Biochemist: A phenylalanine flanked by arginines stands out at this site on the bacterial transcriptional activator domain-containing protein from Streptomyces. The target sequence is MPYLYYAVHKYPLRERFVWLLMLALYRSDRGNEALTVYADHRSRVVRELGAEPGQALRALQGRLLLQDPQLMVLSTLRQDSGAAGGPPTPFPESPLARQSPLR

The starting minibinder is SPISPLRAFVYALMAIKAGDEEDFRYYLERYGEAFNRLSRSDRESIIEFARRLFEEEEAEAFEREFRRALRERSVREFLRRFWRRVNR

Predicted structure:
Amino acid sequence: MPYLYYAVHKYPLRERFVWLLMLALYRSDRGNEALTVYADHRSRVVRELGAEPGQALRALQGRLLLQDPQLMVLSTLRQDSGAAGGPPTPFPESPLARQSPLR
Amino acid sequence: SPISPLRAFVYALMAIKAGDEEDFRYYLERYGEAFNRLSRSDRESIIEFARRLFEEEEAEAFEREFRRALRERSVREFLRRFWRRVNR
């Protein structure tokens, strides 16, 4: 998860990173933070591009609002199809520093 | 002090996905030799991260070729090939 915050900060218009961050937050019982991430992204896309977020993000936001339990176990998501049904490997530590996670 | 090889690898993969050639070259040049000496647990963490980051076919190619590159101590050359595969 820390790397996903870094990725969204570094590449704020790359919606794949926003999507992954929102899902990771929801799976960590941080759904309100996931909705905040979406809202911040939408504000940026409207301001900078005059557009709405893409369909994948809009669909995810809707499912978060409904607290869709399939998001916890949905192996049909692209990256999950290769994970043999397990939860994803935890992301390395702390997004706020360029410090080594090996320390 | 430098960031860990694991973190540098993750940043290099994010740069590949984003098409950020400048950052990719930065992490590859500065940390590329250390990529040949990743711990077993770090290797598995990288493979799992790649499965989440890339399309299924790209992630499968990543895993197969990364494991080969580790055996051959050629991870830097592998990452250059993988960059071209993803970003043409």

Structural biologist: That is target F17, near R14 and R16. The binder's first helix lies against it and target Y3, Y6, A7 and Y11. Every structure and binding effect here is computed, not measured.

Biochemist: What does K to E at position 17 of the binder do?

Structural biologist: It is predicted to be advantageous and becomes the reference, the design to beat. The lysine lay on target F17, close to the like-charged R78. Glutamate keeps F17 and forms a salt bridge with target R16 as the binder shifts. Acid probably suits these positive surroundings better.

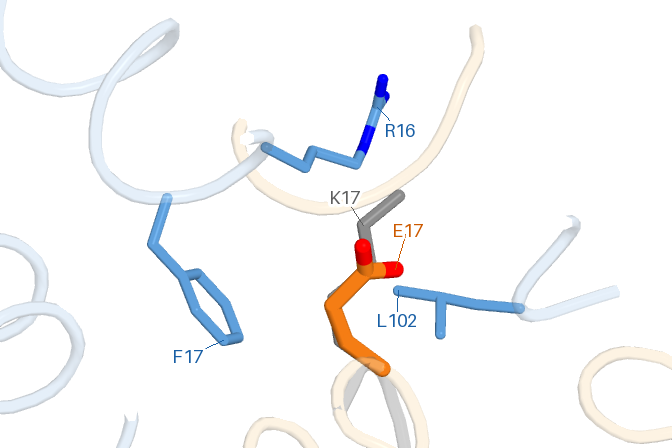
K to E at position 17 near target R16 and F17, with the old side chain gray, the new one orange and target residues blue. In every panel, a dashed line is a polar contact in that particular model; the text counts only contacts that most of the models share.

Biochemist: And E to W at position 17, with F to K at position 49?

Structural biologist: This candidate is far less likely to bind, by the model, and has no reliable pose. It gives up the salt bridge and puts a charge where phenylalanine rested on target Y3. Either could be responsible.

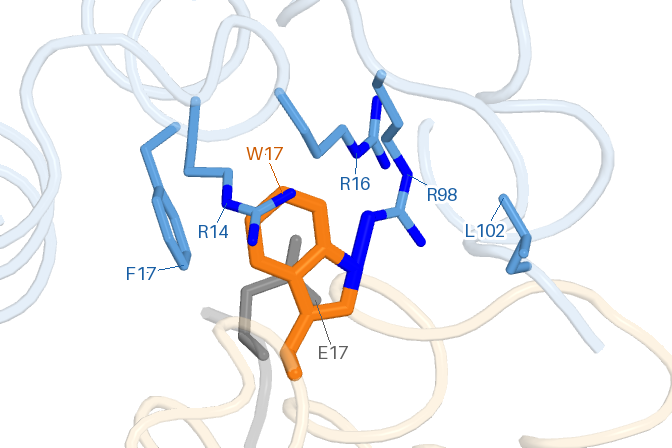
E to W at position 17, near target R14, R16 and F17.

Biochemist: What about I to Q at position 16 and A to M at position 18?

Structural biologist: The pair is predicted to be damaging, and its placement is uncertain. Binder I16 had no stable target contact, but A18 sat against target Y11 and R14, where methionine may not fit.

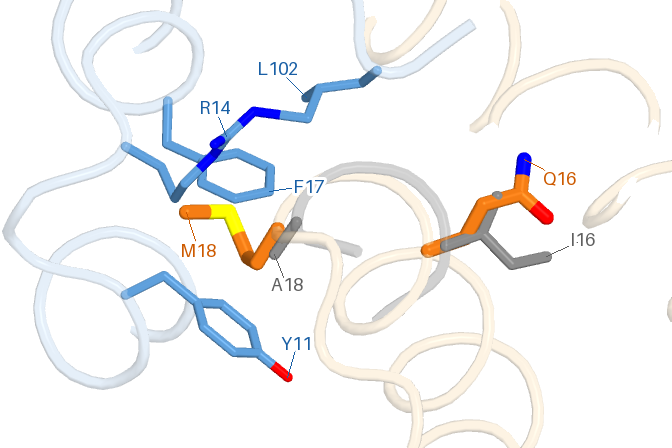
I to Q at position 16 and A to M at position 18, near target Y11, R14 and F17.

Biochemist: Suppose we take E to L at position 17 and A to L at position 18.

Structural biologist: That is predicted to destabilize the complex greatly, leaving no trustworthy pose. Leucine cannot pair with target R16, and the second leucine may crowd target Y11 and R14.

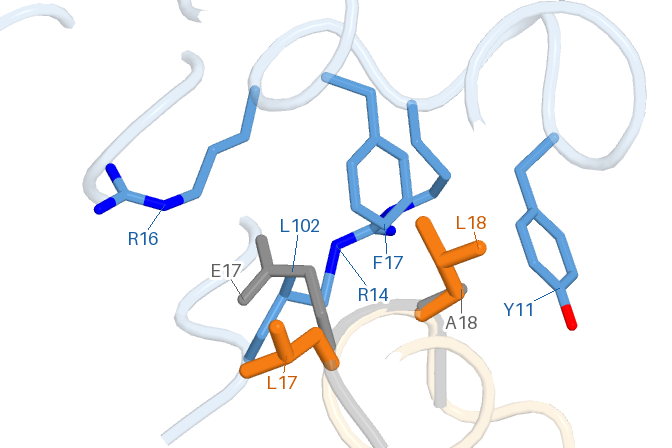
E to L at position 17 and A to L at position 18, near target Y11, R14, R16 and F17.

Biochemist: How do D to E at position 20 and F to V at position 49 fare?

Structural biologist: They make a poorer predicted binder that the model cannot place confidently. Binder D20 hydrogen-bonded to target Y11, and F49 touched target Y3. A longer acid might misalign that bond, while valine might fall short of the ring.

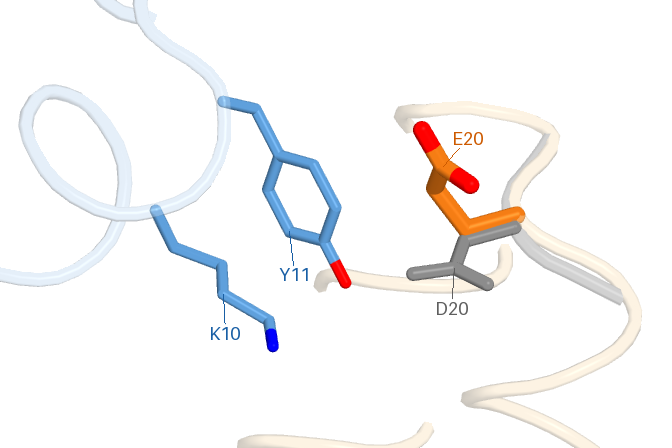
D to E at position 20, near target K10 and Y11.

Biochemist: What happens with A to L at position 18 and L to N at position 53?

Structural biologist: The prediction is severely damaging, with no dependable pose. Position 18 grows again, and polar asparagine replaces a leucine that covered target F17. Their effects cannot be separated.

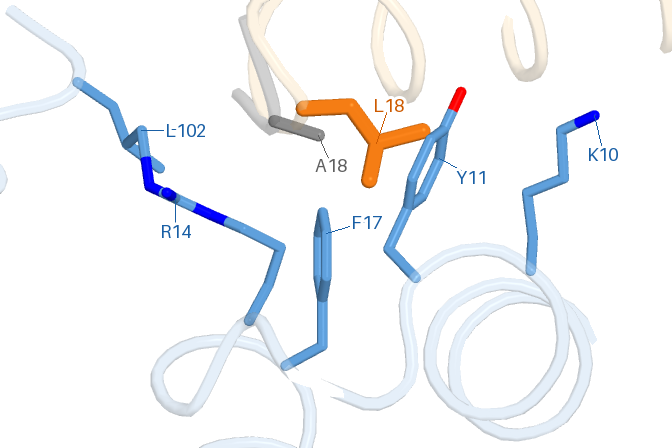
A to L at position 18, near target Y11, R14 and F17.

Biochemist: And E to A at position 17, with G to T at position 19?

Structural biologist: It is a much poorer predicted binder, without a settled position. Alanine loses the pairing with target R16. Binder G19 had no lasting target contact, but threonine could strain its loop.

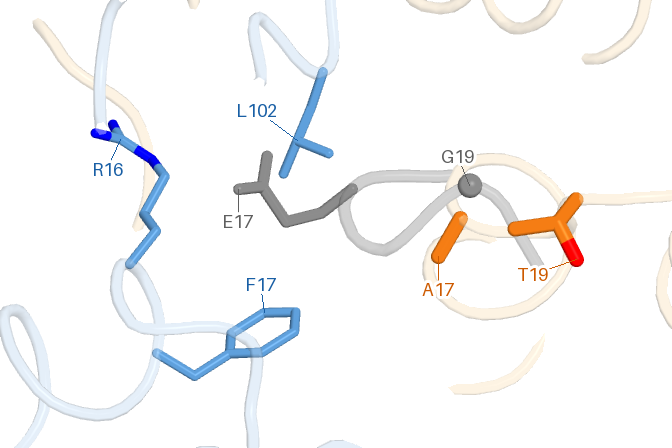
E to A at position 17 and G to T at position 19, near target R16 and F17.

Biochemist: What of L to S at position 6 and R to E at position 52?

Structural biologist: Together they are predicted to stabilize the complex, and both enter the reference. Position 6 makes no consistent target contact either way. On the third helix, arginine only grazed target L20, whereas glutamate rests against it and hydrogen-bonds to target T76. The binder also shifts, bonding its Y27 to target Y6 and setting its R51 against target L77, so the gain may be spread out.

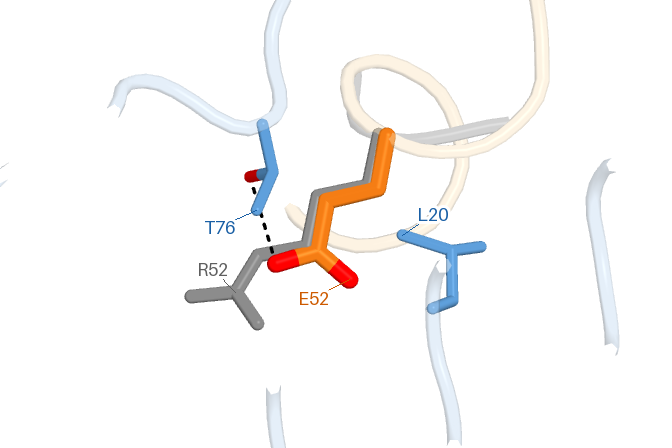
R to E at position 52, near target L20 and T76.

Biochemist: Do E to N at position 55 and E to L at position 56 matter?

Structural biologist: They are predicted to be tolerated, with no clear gain, so the reference stays. Binder E55 leaned on target R78, and both new residues merely brush it, suggesting these acids contribute little here.

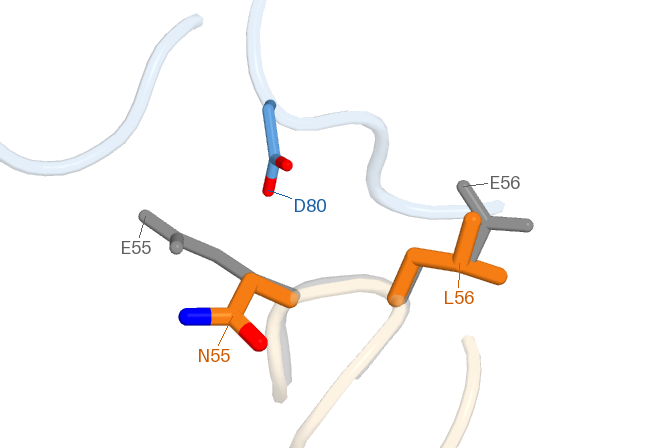
E to N at position 55 and E to L at position 56, near target D80.

Biochemist: How about M to Q at position 14 and L to M at position 53?

Structural biologist: That candidate is less likely to bind, by the model. Binder M14 nestled among target Y3, Y6, A7 and F17. Glutamine hydrogen-bonds to the Y3 backbone but loses packing on the Y3 and Y6 rings, while the new M53 keeps target F17. Polarity in this hydrophobic patch is the likelier cost.

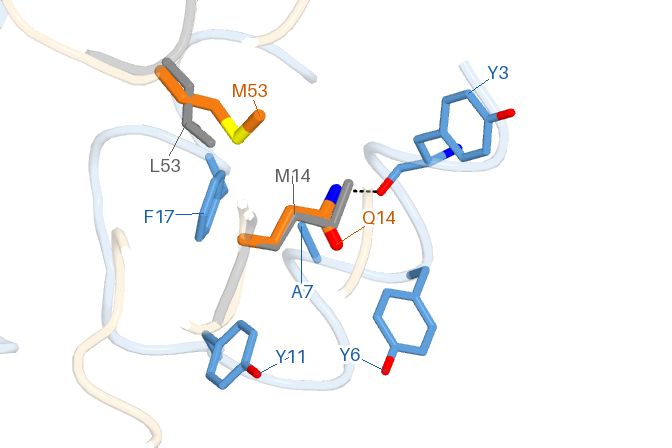
M to Q at position 14 and L to M at position 53, near target Y3, Y6, A7 and F17.

Biochemist: And A to M at position 15, with E to G at position 17?

Structural biologist: These are predicted to be highly damaging, and no convincing pose emerges. Binder A15 only skimmed target Y11. Glycine removes a salt bridge, by now with target R14, and may loosen the helix.

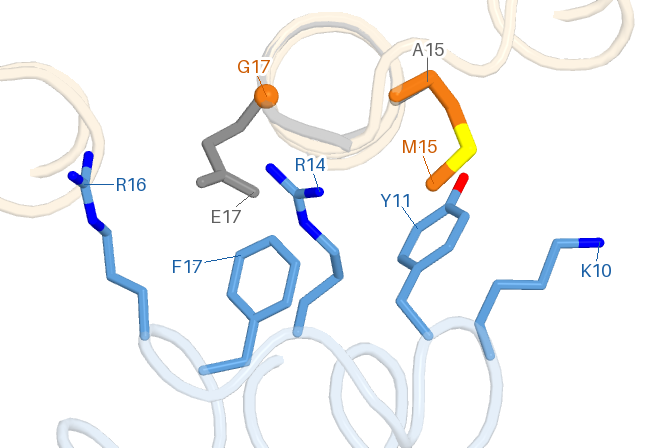
A to M at position 15 and E to G at position 17, near target Y11, R14 and F17.

Biochemist: What comes of M to I at position 14 and E to P at position 56?

Structural biologist: A better predicted binder, which becomes the reference. Isoleucine keeps methionine's partners and adds target Y11, while proline makes no steady target contact. Binder E17 switches from target R14 to R16, which binder E55 also pairs with, though the bond to target T76 goes. Branched hydrophobic packing plausibly helps, but isoleucine is not tested alone.

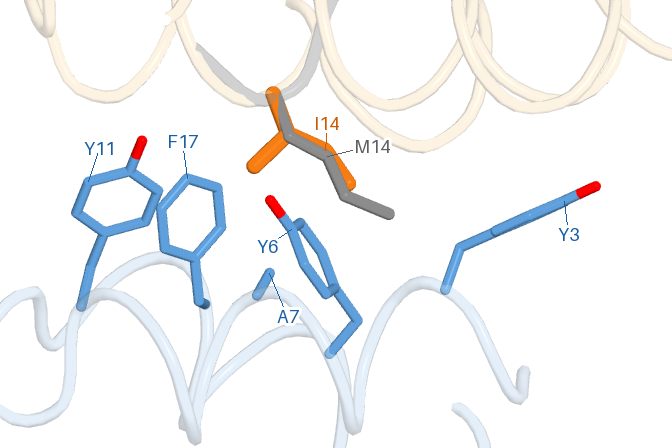
M to I at position 14, among target Y3, Y6, A7, Y11 and F17.

Biochemist: What does E to H at position 17 do by itself?

Structural biologist: It is predicted to destabilize the complex. Histidine retains the backbone bond to target R14 and the packing on R16 and F17, but loses the salt bridge. Binder I14 also slips off target Y3, so both charge and fit may matter.

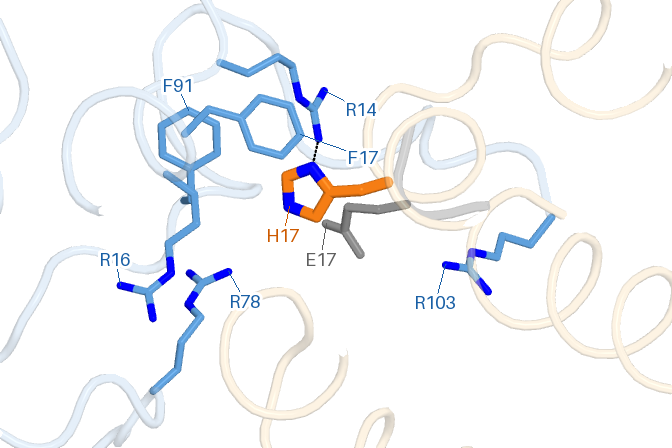
E to H at position 17, near target R14, R16 and F17.

Biochemist: And A to E at position 15, with D to Y at position 23?

Structural biologist: The result is a poorer predicted binder. The new glutamate hydrogen-bonds to target Y6 and Y11 and takes over binder D23's salt bridge with target K10, which tyrosine simply leans against. Binder D20 loses its packing on target Y11. The contacts do not readily explain the decline.

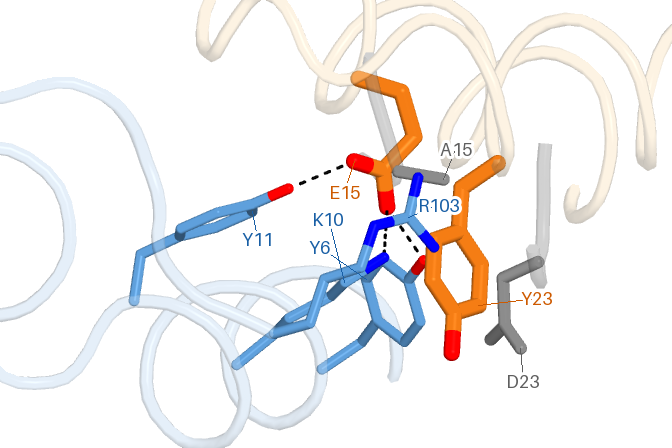
A to E at position 15 and D to Y at position 23, near target Y6, K10 and Y11.

Biochemist: What about Y to W at position 11 and E to W at position 17?

Structural biologist: By the model, this is much less likely to bind, and its pose is unresolved. Binder Y11 lay against target Y3 and Y6. Tryptophan may be too bulky at either position, and the bridge to target R16 is forfeited.

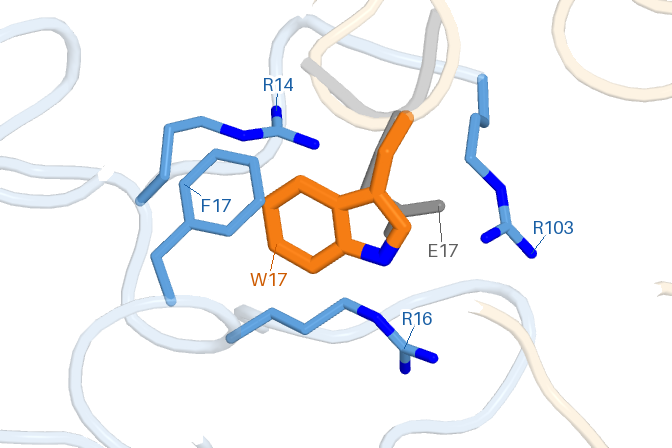
E to W at position 17, near target R14, R16 and F17.

Biochemist: And A to F at position 18 alone?

Structural biologist: It is predicted to be very damaging. Phenylalanine keeps alanine's contacts with target Y11 and F17 and reaches R14, but the binder moves and its I14 loses target Y3 and A7. The ring apparently wedges the helix away, consistent with the other enlargements here.

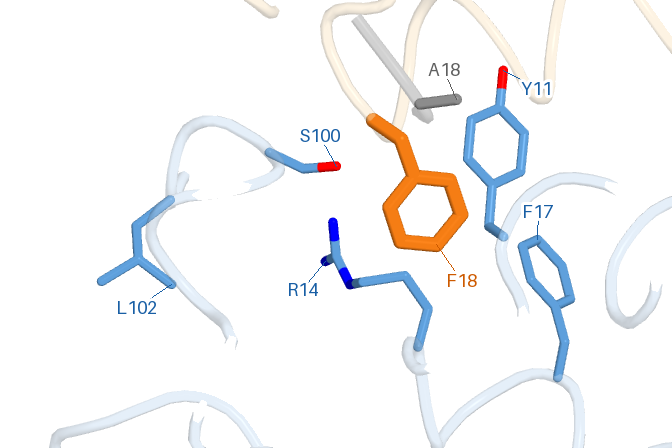
A to F at position 18, near target Y11, R14 and F17.

Biochemist: How do F to L at position 54 and E to D at position 55 compare?

Structural biologist: They are predicted to be advantageous, and the reference takes both. In this binder loop, phenylalanine scarcely met target R16, while leucine makes a backbone hydrogen bond with target T76. Aspartate trades the bridge to R16 for contact with target L77. The binder resettles, with its F49 reaching target L4 and its L53 leaving target F17. Smaller residues may seat the loop better.

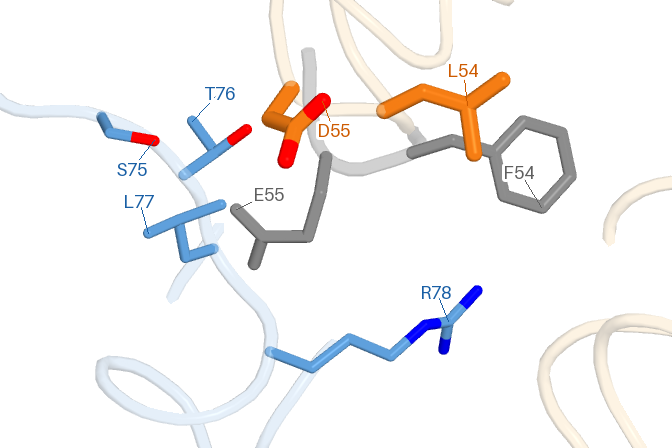
F to L at position 54 and E to D at position 55, near target T76, L77 and R78.

Biochemist: What of R to S at position 7 and Y to M at position 11?

Structural biologist: That pair is predicted to destabilize the complex. Serine hydrogen-bonds to target Y3, which arginine hardly touched, but methionine keeps only target Y6 as the pose changes. The lost aromatic packing on Y3 may outweigh the new bond.

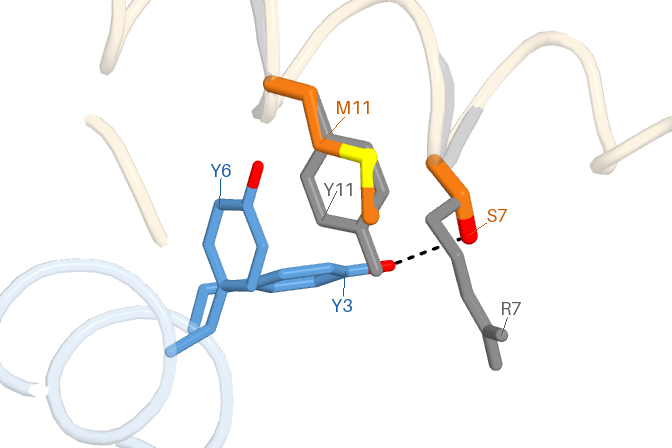
R to S at position 7 and Y to M at position 11, near target Y3 and Y6.

Biochemist: And Y to F at position 11, with E to Q at position 17?

Structural biologist: These are predicted to be tolerated, about level with the reference, which stays. Phenylalanine preserves the packing on target Y3 and Y6. In a shifted pose, glutamine keeps target F17 without glutamate's salt bridge, lately with R78. That charge seems dispensable in this combination.

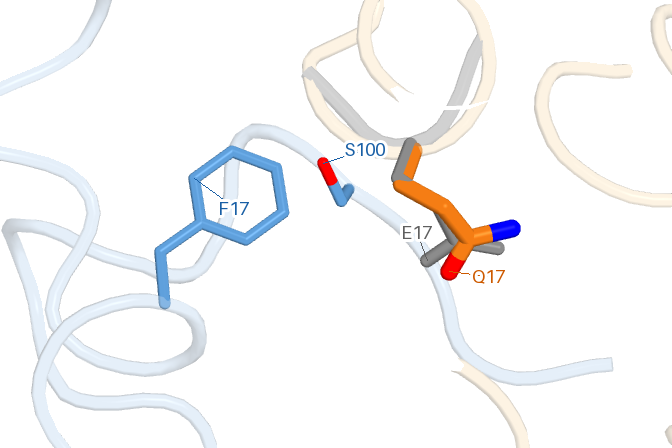
E to Q at position 17, near target F17.

Biochemist: Which design is best overall?

Structural biologist: The one carrying S6, I14, E17, E52, L54, D55 and P56. It is a far better predicted binder than the start, with a confidently modelled interface. Its sequence is SPISPSRAFVYALIAIEAGDEEDFRYYLERYGEAFNRLSRSDRESIIEFARELLDPEEAEAFEREFRRALRERSVREFLRRFWRRVNR

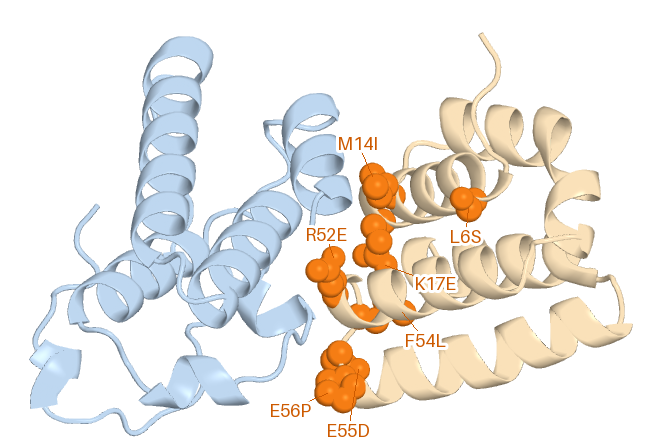
The final complex, with the target pale blue, the binder pale orange and side chains differing from the start as orange spheres.

Biochemist: So what does this target want from a binder?

Structural biologist: The predictions favor a helix laid closely along the target's aromatic patch. That means an aromatic ring at binder position 11 against target Y3 and Y6, a hydrophobic residue such as isoleucine at 14 reaching across to target F17, and a small alanine at 18. Position 17, among the target's arginines, suits glutamate, with glutamine tolerated in one pairing.

Around that core, they favor keeping binder D20 for target Y11, D23 for target K10 and F49 for target Y3 and L4, along with E52 and the L54 and D55 loop beside target T76 and L77. Those preferences rest on paired substitutions, so they are less certain. The predictions argue against bulk at 18, lysine or histidine at 17, probably a polar residue at 14, and new contacts that come at the expense of the first helix's packing.